The target, a secretion system C-terminal sorting domain-containing protein from bacteria (possibly one domain of it): MEEVFNYEIGAYPNPFNPSTTIRYQIPEDGMVTLMVYDILGREVKTLVNNFKTKGRYEVTFDASNFASGLYIYEITSGSYKASKKMTLIK

The starting design, a 69-residue minibinder: MSELLAELERLVRRVRAALPPEEREDPALLRRFVRRNGALFARLEDFLDRMGGEDISEYLRVVRRIARQ

A model of the two together, with the target as the first chain:
């Protein structure tokens, strides 16, 4: 590899209204799943569920139809798994 | 954390058992229930605000299990 990427994920802006961009980095090719859940663990939206090559990515979460509150997004890529929270303020 | 999540699990199970079958899977009912029990869910949000990613993943695993039941 000419450059070492780390896995990285974050939502910008946070807090957000009503949309945020989730930026993530994939250091190796593989299947990527990016899910948004509410605080009760119910699936709100699948943002990514496909193969991704090494690189930097963005995906928009539009929460126009959702209630204000705390949401959790989770990325899974190979053995990497991370969850973070984001806050919708309407 | 595990005590707070156990409290949440017991409460959710009790409420679901009291609902007619056709209402048990209505996401709007659960959101209304969360609003009506706001102190518990405010505590959960507060814990999530303080947690690192591994703790958030553990929280998610527990609540997802409850949601599938």
């Amino acid at each position: 590899m000419e450059e070492v990427f780390n896995y990285e994920i974050g939502a910008y802006p946070n807090p957000f209204n009503p949309s945020t961009t989730i930026r993530y980095q994939i250091p190796e090719d593989g299947m990527v799943t990016l899910m948004v859940y509410d605080i009760l663990g119910r699936e709100v939206k699948t943002l990514v569920n496909n193969f991704k090559t090494k690189g930097r990515y963005e995906v928009t979460f539009d929460a126009s139809n959702f209630a204000s509150g705390l949401y959790i997004y989770e990325i899974t890529s190979g053995s990497y798994k991370a969850s973070k929270k984001m806050t919708l303020i309407k | 954390m595990s005590e707070l999540l156990a409290e949440l699990e017991r409460l959710v199970r009790r409420v679901r058992a009291a609902l007619p079958p056709e209402e048990r899977e209505d996401p709007a009912l659960l959101r209304r229930f969360v609003r009506r029990n706001g102190a518990l869910f405010a505590r959960l949000e507060d814990f999530l605000d303080r947690m690192g990613g591994e703790d958030i993943s553990e929280y998610l695993r527990v609540v997802r299990r409850i949601a599938r039941q």

The site comprised target strands carrying Y37, L70, I72, E74 and S83 to K85, together with a loop from I39 to E43. The binder lay against it with helices 3 and 4. All structures and binding effects here are predictions, and none of the binders was made or assayed.

Round 1 changed the binder by L to F at position 30 and Y to Q at position 59, and scored level with the start. In helix 3, F30 kept leucine's contact with target L40 and also reached R42. In helix 4, Q59 lost tyrosine's packing against target I39 and I72 and its hydrogen bond to the I39 backbone. A gain may have offset a loss.

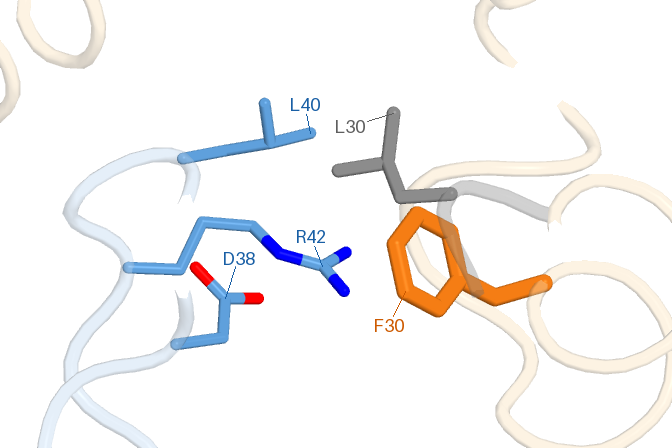
L to F at position 30, with the old side chain gray, the new one orange, and target D38, L40 and R42 blue. Throughout, dashed lines are the polar contacts of just the one model drawn; a bond that most other predictions lack is treated as absent in the text.

Round 2 applied L to Y at position 30 to the starting design, scored above it, and became the running best. Like phenylalanine, tyrosine spanned target L40 and R42, suggesting that a ring covers this loop better than leucine. Binder V15 also met target L40, and binder R31 reached target N65 and A67.

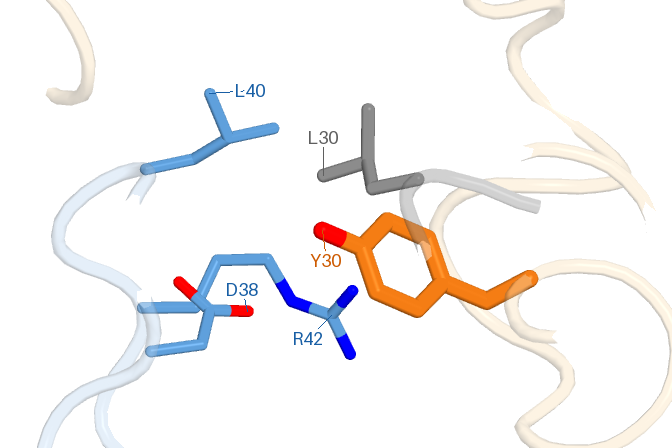
L to Y at position 30, beside target D38, L40 and R42.

Round 3 paired R to L at position 31 with F to L at position 41, both in helix 3. The predicted effect was neutral. L31 gave up target N65 and A67 and only grazed L40, while L41 retained target L40 but lost I39.

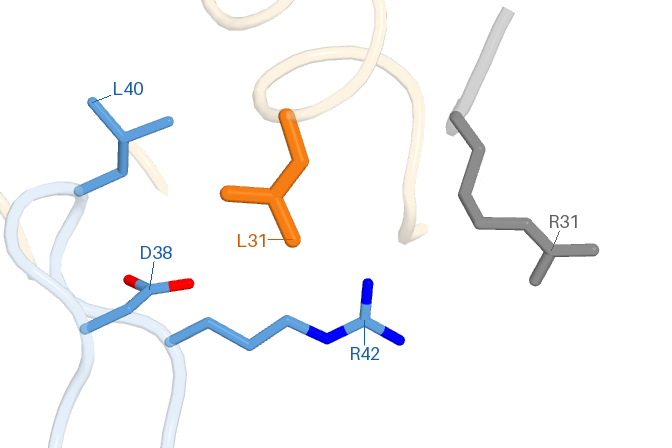
R to L at position 31, with target D38, L40 and R42.

In round 4, L to V at position 44 made no appreciable difference to the calculation. Both side chains rested against target I39 from helix 3, so the smaller one apparently sufficed.

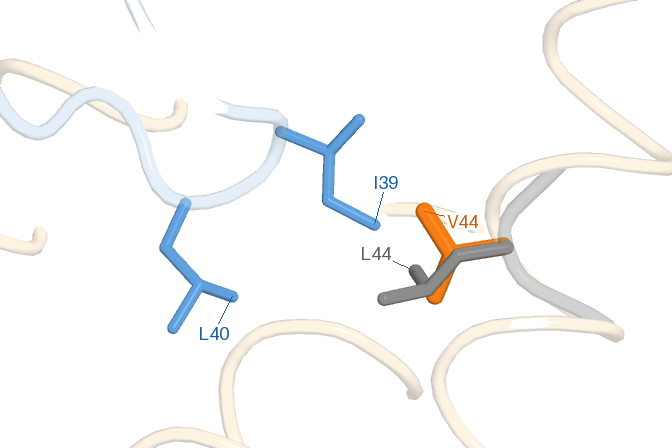
L to V at position 44, near target I39 and L40.

Round 5 combined R to I at position 24 with R to V at position 64 and scored alongside the running best. In helix 2, where arginine had only brushed target R42, I24 lay against it and formed a hydrogen bond through its own backbone. In helix 4, V64 still touched target Y37 and G41 but lost the E43 salt bridge and the hydrogen bond to G41. These changes may have cancelled.

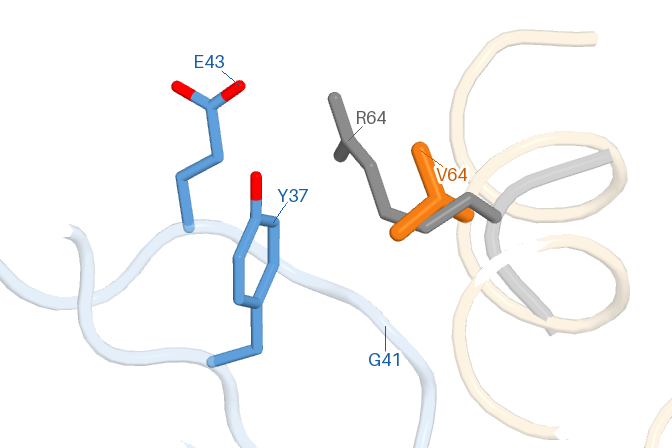
R to V at position 64, with target Y37, G41 and E43.

Round 6, E to M at position 45, was disfavored by the calculation. From helix 3, glutamate had contacted target I39 and L70 and hydrogen-bonded to the L70 backbone. Methionine touched target G69 and L70 without that bond, a plausible source of the penalty.

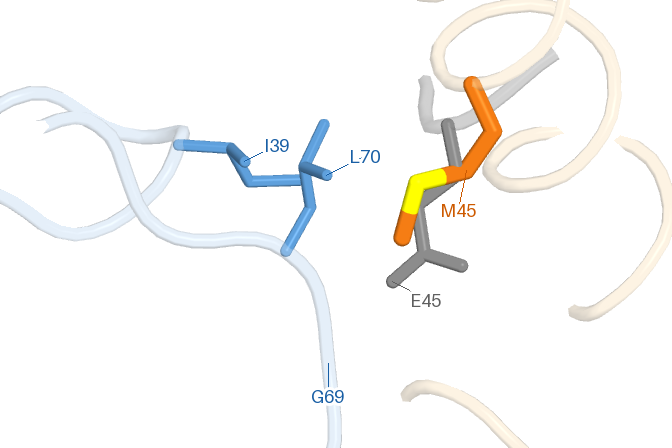
E to M at position 45, beside target I39, G69 and L70.

Round 7 made four substitutions: V to P at position 15, D to E at position 49, G to I at position 53 and V to M at position 63. The predicted effect was negative. Proline, which tends to disrupt helices, lost helix 1's contact with target L40, and M63 kept target L40 but lost G41. E49 preserved a salt bridge to target K85, while I53 found no stable partner. No single substitution could be blamed.

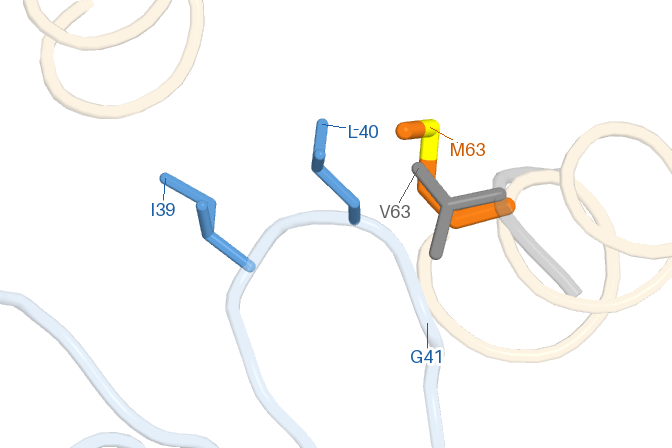
V to M at position 63, with target I39, L40 and G41.

Round 8, L to S at position 60, scored about even with the running best. In helix 4, leucine's packing against target Y37, I72 and E74 gave way to a hydrogen bond with E74. New polar contacts nearby, including a salt bridge from binder E54 to target K84, may have compensated.

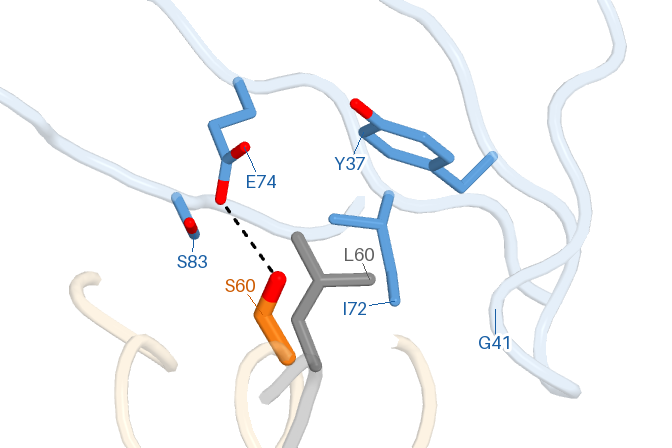
L to S at position 60, near target Y37, I72 and E74.

Round 9 brought R to Y at position 31 and V to N at position 63, and scored below the running best. Y31 kept target A67 but lost the hydrogen bond to N65, and N63 kept target G41 but lost L40. Since losing the N65 bond had been tolerated in round 3, suspicion falls on placing polar asparagine beside the target's leucine.

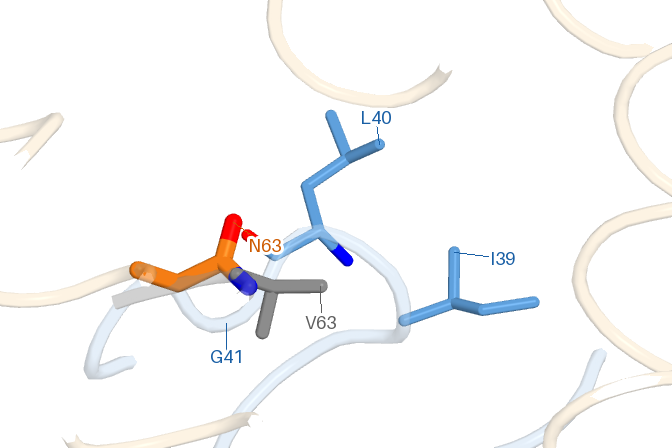
V to N at position 63, beside target I39, L40 and G41.

In round 10, R to E at position 24 was favored by the calculation and joined Y30 in the running best. Glutamate formed a salt bridge with target R42, along with the packing and backbone hydrogen bond seen earlier for isoleucine. Replacing a like charge with an opposite one probably helped.

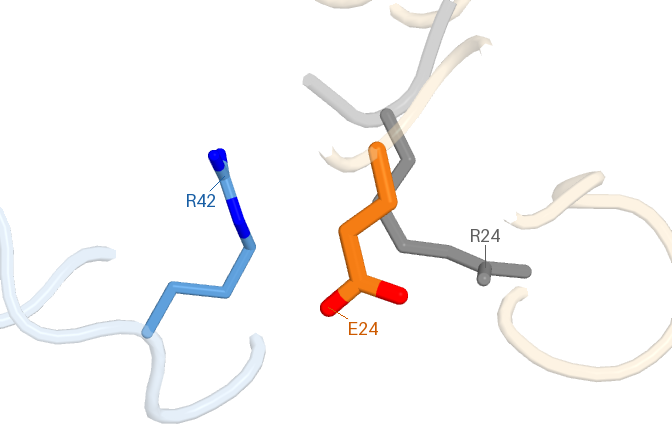
R to E at position 24, with target R42.

Round 11 introduced R to A at position 43, G to D at position 53, I to T at position 56 and A to M at position 67. The predicted effect was positive, and all four were carried forward. Along helix 4, D53 settled against target K84 and M67 against target L40, where their small predecessors had scarcely reached the target. T56 kept target I72 and S83 and exchanged K85 for K84, while position 43 remained out of contact. Broader packing may explain the gain, which came even though binder E24 lost its salt bridge.

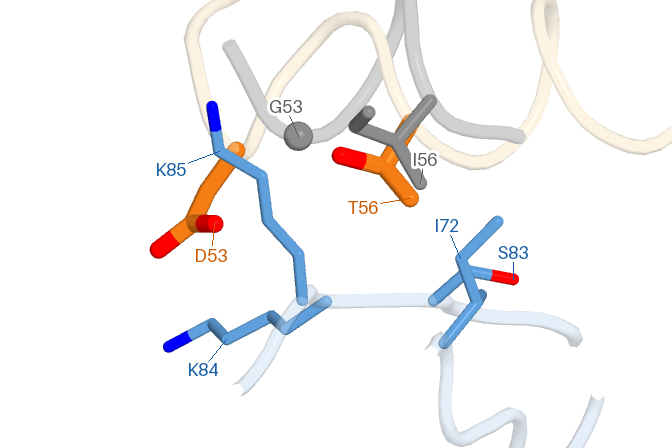
I to T at position 56 and G to D at position 53, with target I72, S83, K84 and K85.

Round 12, A to E at position 28, was neither favored nor disfavored. Neither residue made a lasting contact with the target from this part of helix 3.

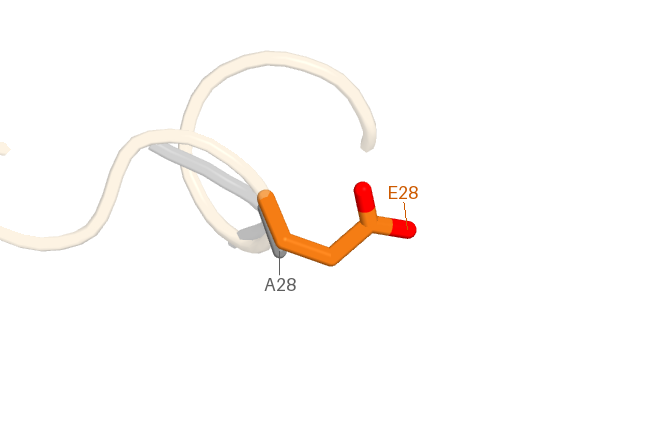
A to E at position 28, with no target residue near enough to draw.

In round 13, Y to D at position 30 scored below the running best. Aspartate gained a salt bridge to target R42 but surrendered the ring's packing against L40 and R42, and binder V15, E24 and F41 each lost a contact with that loop. Covering the loop seemed to matter more here than pairing charges.

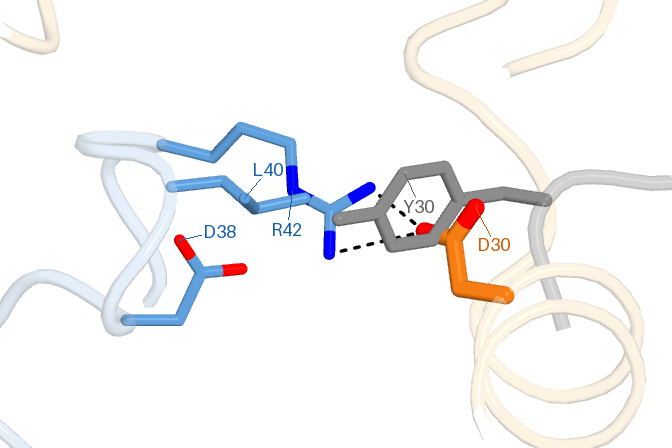
Y to D at position 30, beside target D38, L40 and R42.

Round 14 paired Y to L at position 59 with L to N at position 60, and the predicted effect was strongly negative. L59 lost the hydrogen bond to target I39 and the packing against I39 and I72, whereas N60 still touched target Y37 and I72. The contacts point toward the missing tyrosine, but its removal alongside F30 had been neutral, so asparagine on a largely hydrophobic patch may have contributed.

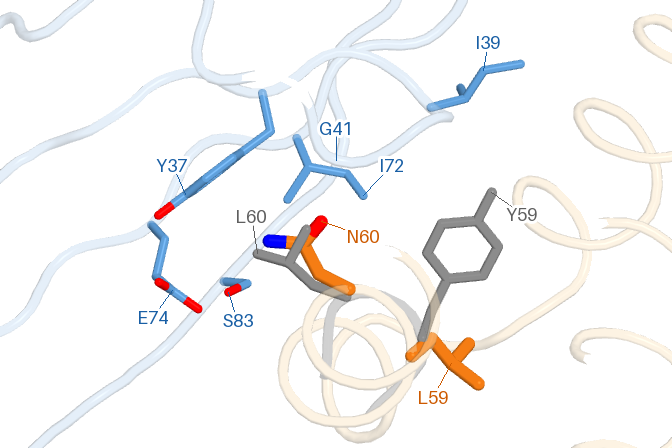
L to N at position 60 and Y to L at position 59, near target Y37, I39 and I72.

Round 15 tried V to W at position 15, E to V at position 45, D to E at position 53 and M to Y at position 67. It scored far below the running best. W15 added target I39, E53 added a salt bridge to target K84, and Y67 stayed on target L40. However, V45 lacked the hydrogen bond to target L70, echoing round 6, and binder Y30, F41 and L48 each lost packing. The bulky rings may also have crowded the loop.

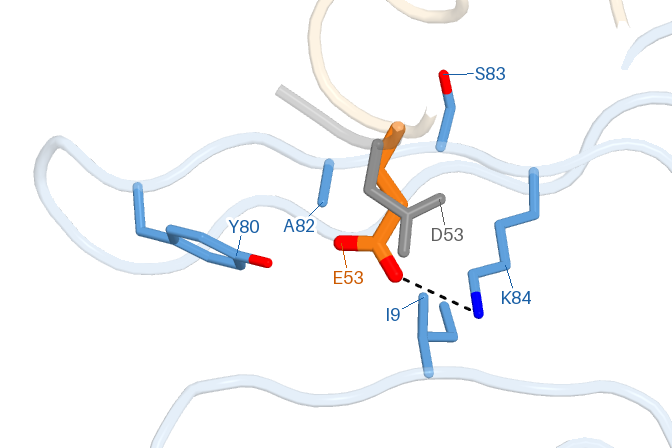
D to E at position 53, with target A82, S83 and K84.

Round 16, D to M at position 49 with M to L at position 67, was disfavored. In helix 3, M49 touched target L70, but its backbone no longer bonded to target K85. L67 stayed on target L40, while binder E24 lost its hydrogen bond to target R42. The missing bonds may account for the decline.

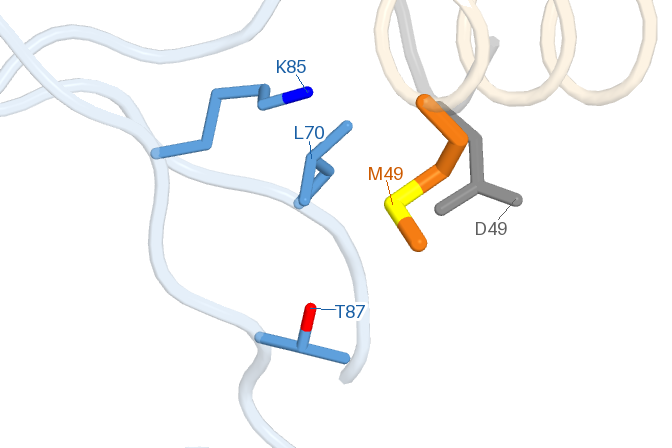
D to M at position 49, beside target L70, K85 and T87.

Round 17 combined D to A at position 49 with M to L at position 51, scored above the running best, and was kept. Position 49 and loop position 51 bonded to target K85 through their backbones both before and after, and binder L48 gained target I39. The contacts explain little of this gain.

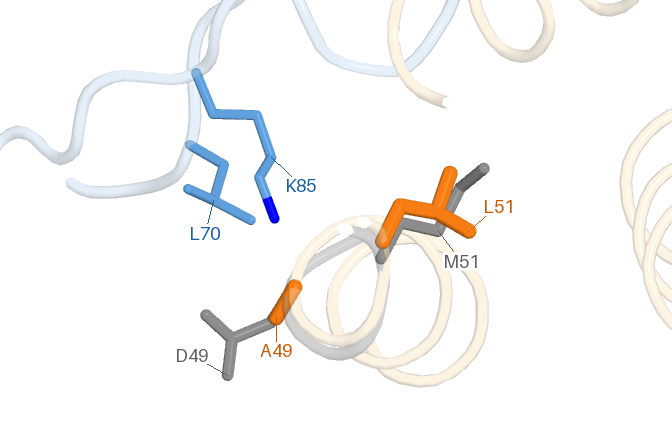
D to A at position 49 and M to L at position 51, with target L70 and K85.

The overall best carried the substitutions of rounds 2, 10, 11 and 17 and scored far above the start, with a confidently predicted interface: MSELLAELERLVRRVRAALPPEEEEDPALYRRFVRRNGALFAALEDFLARLGDEDTSEYLRVVRRIMRQ

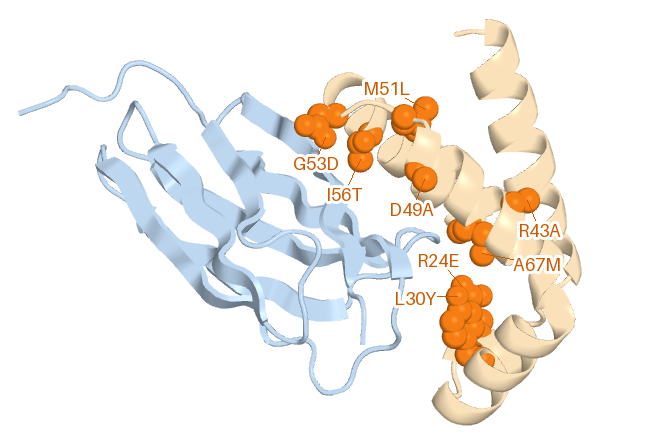
The final complex, with the target pale blue, the binder pale orange, and side chains that differ from the start as orange spheres.

The predictions favored surrounding target I39 and L40 with hydrophobic side chains, supplied by binder V15, F41, L48, V63 and M67, with Y30 spanning target L40 and R42 and Y59 spanning target I39 and I72. They preferred glutamate to arginine at binder position 24, near target R42. Along the strands, the best design had E45 bonding to the backbone of target L70, A49 and L51 offering their backbones to target K85, and D53 and T56 against target K84, although those last four were favored only in groups. Binder L60 and R64 covered target Y37 but tolerated some change. The calculation argued against aspartate at position 30 and methionine at 45 and, less certainly because other substitutions accompanied them, against proline or tryptophan at 15, valine at 45, methionine at 49, leucine at 59 and asparagine at 60 or 63.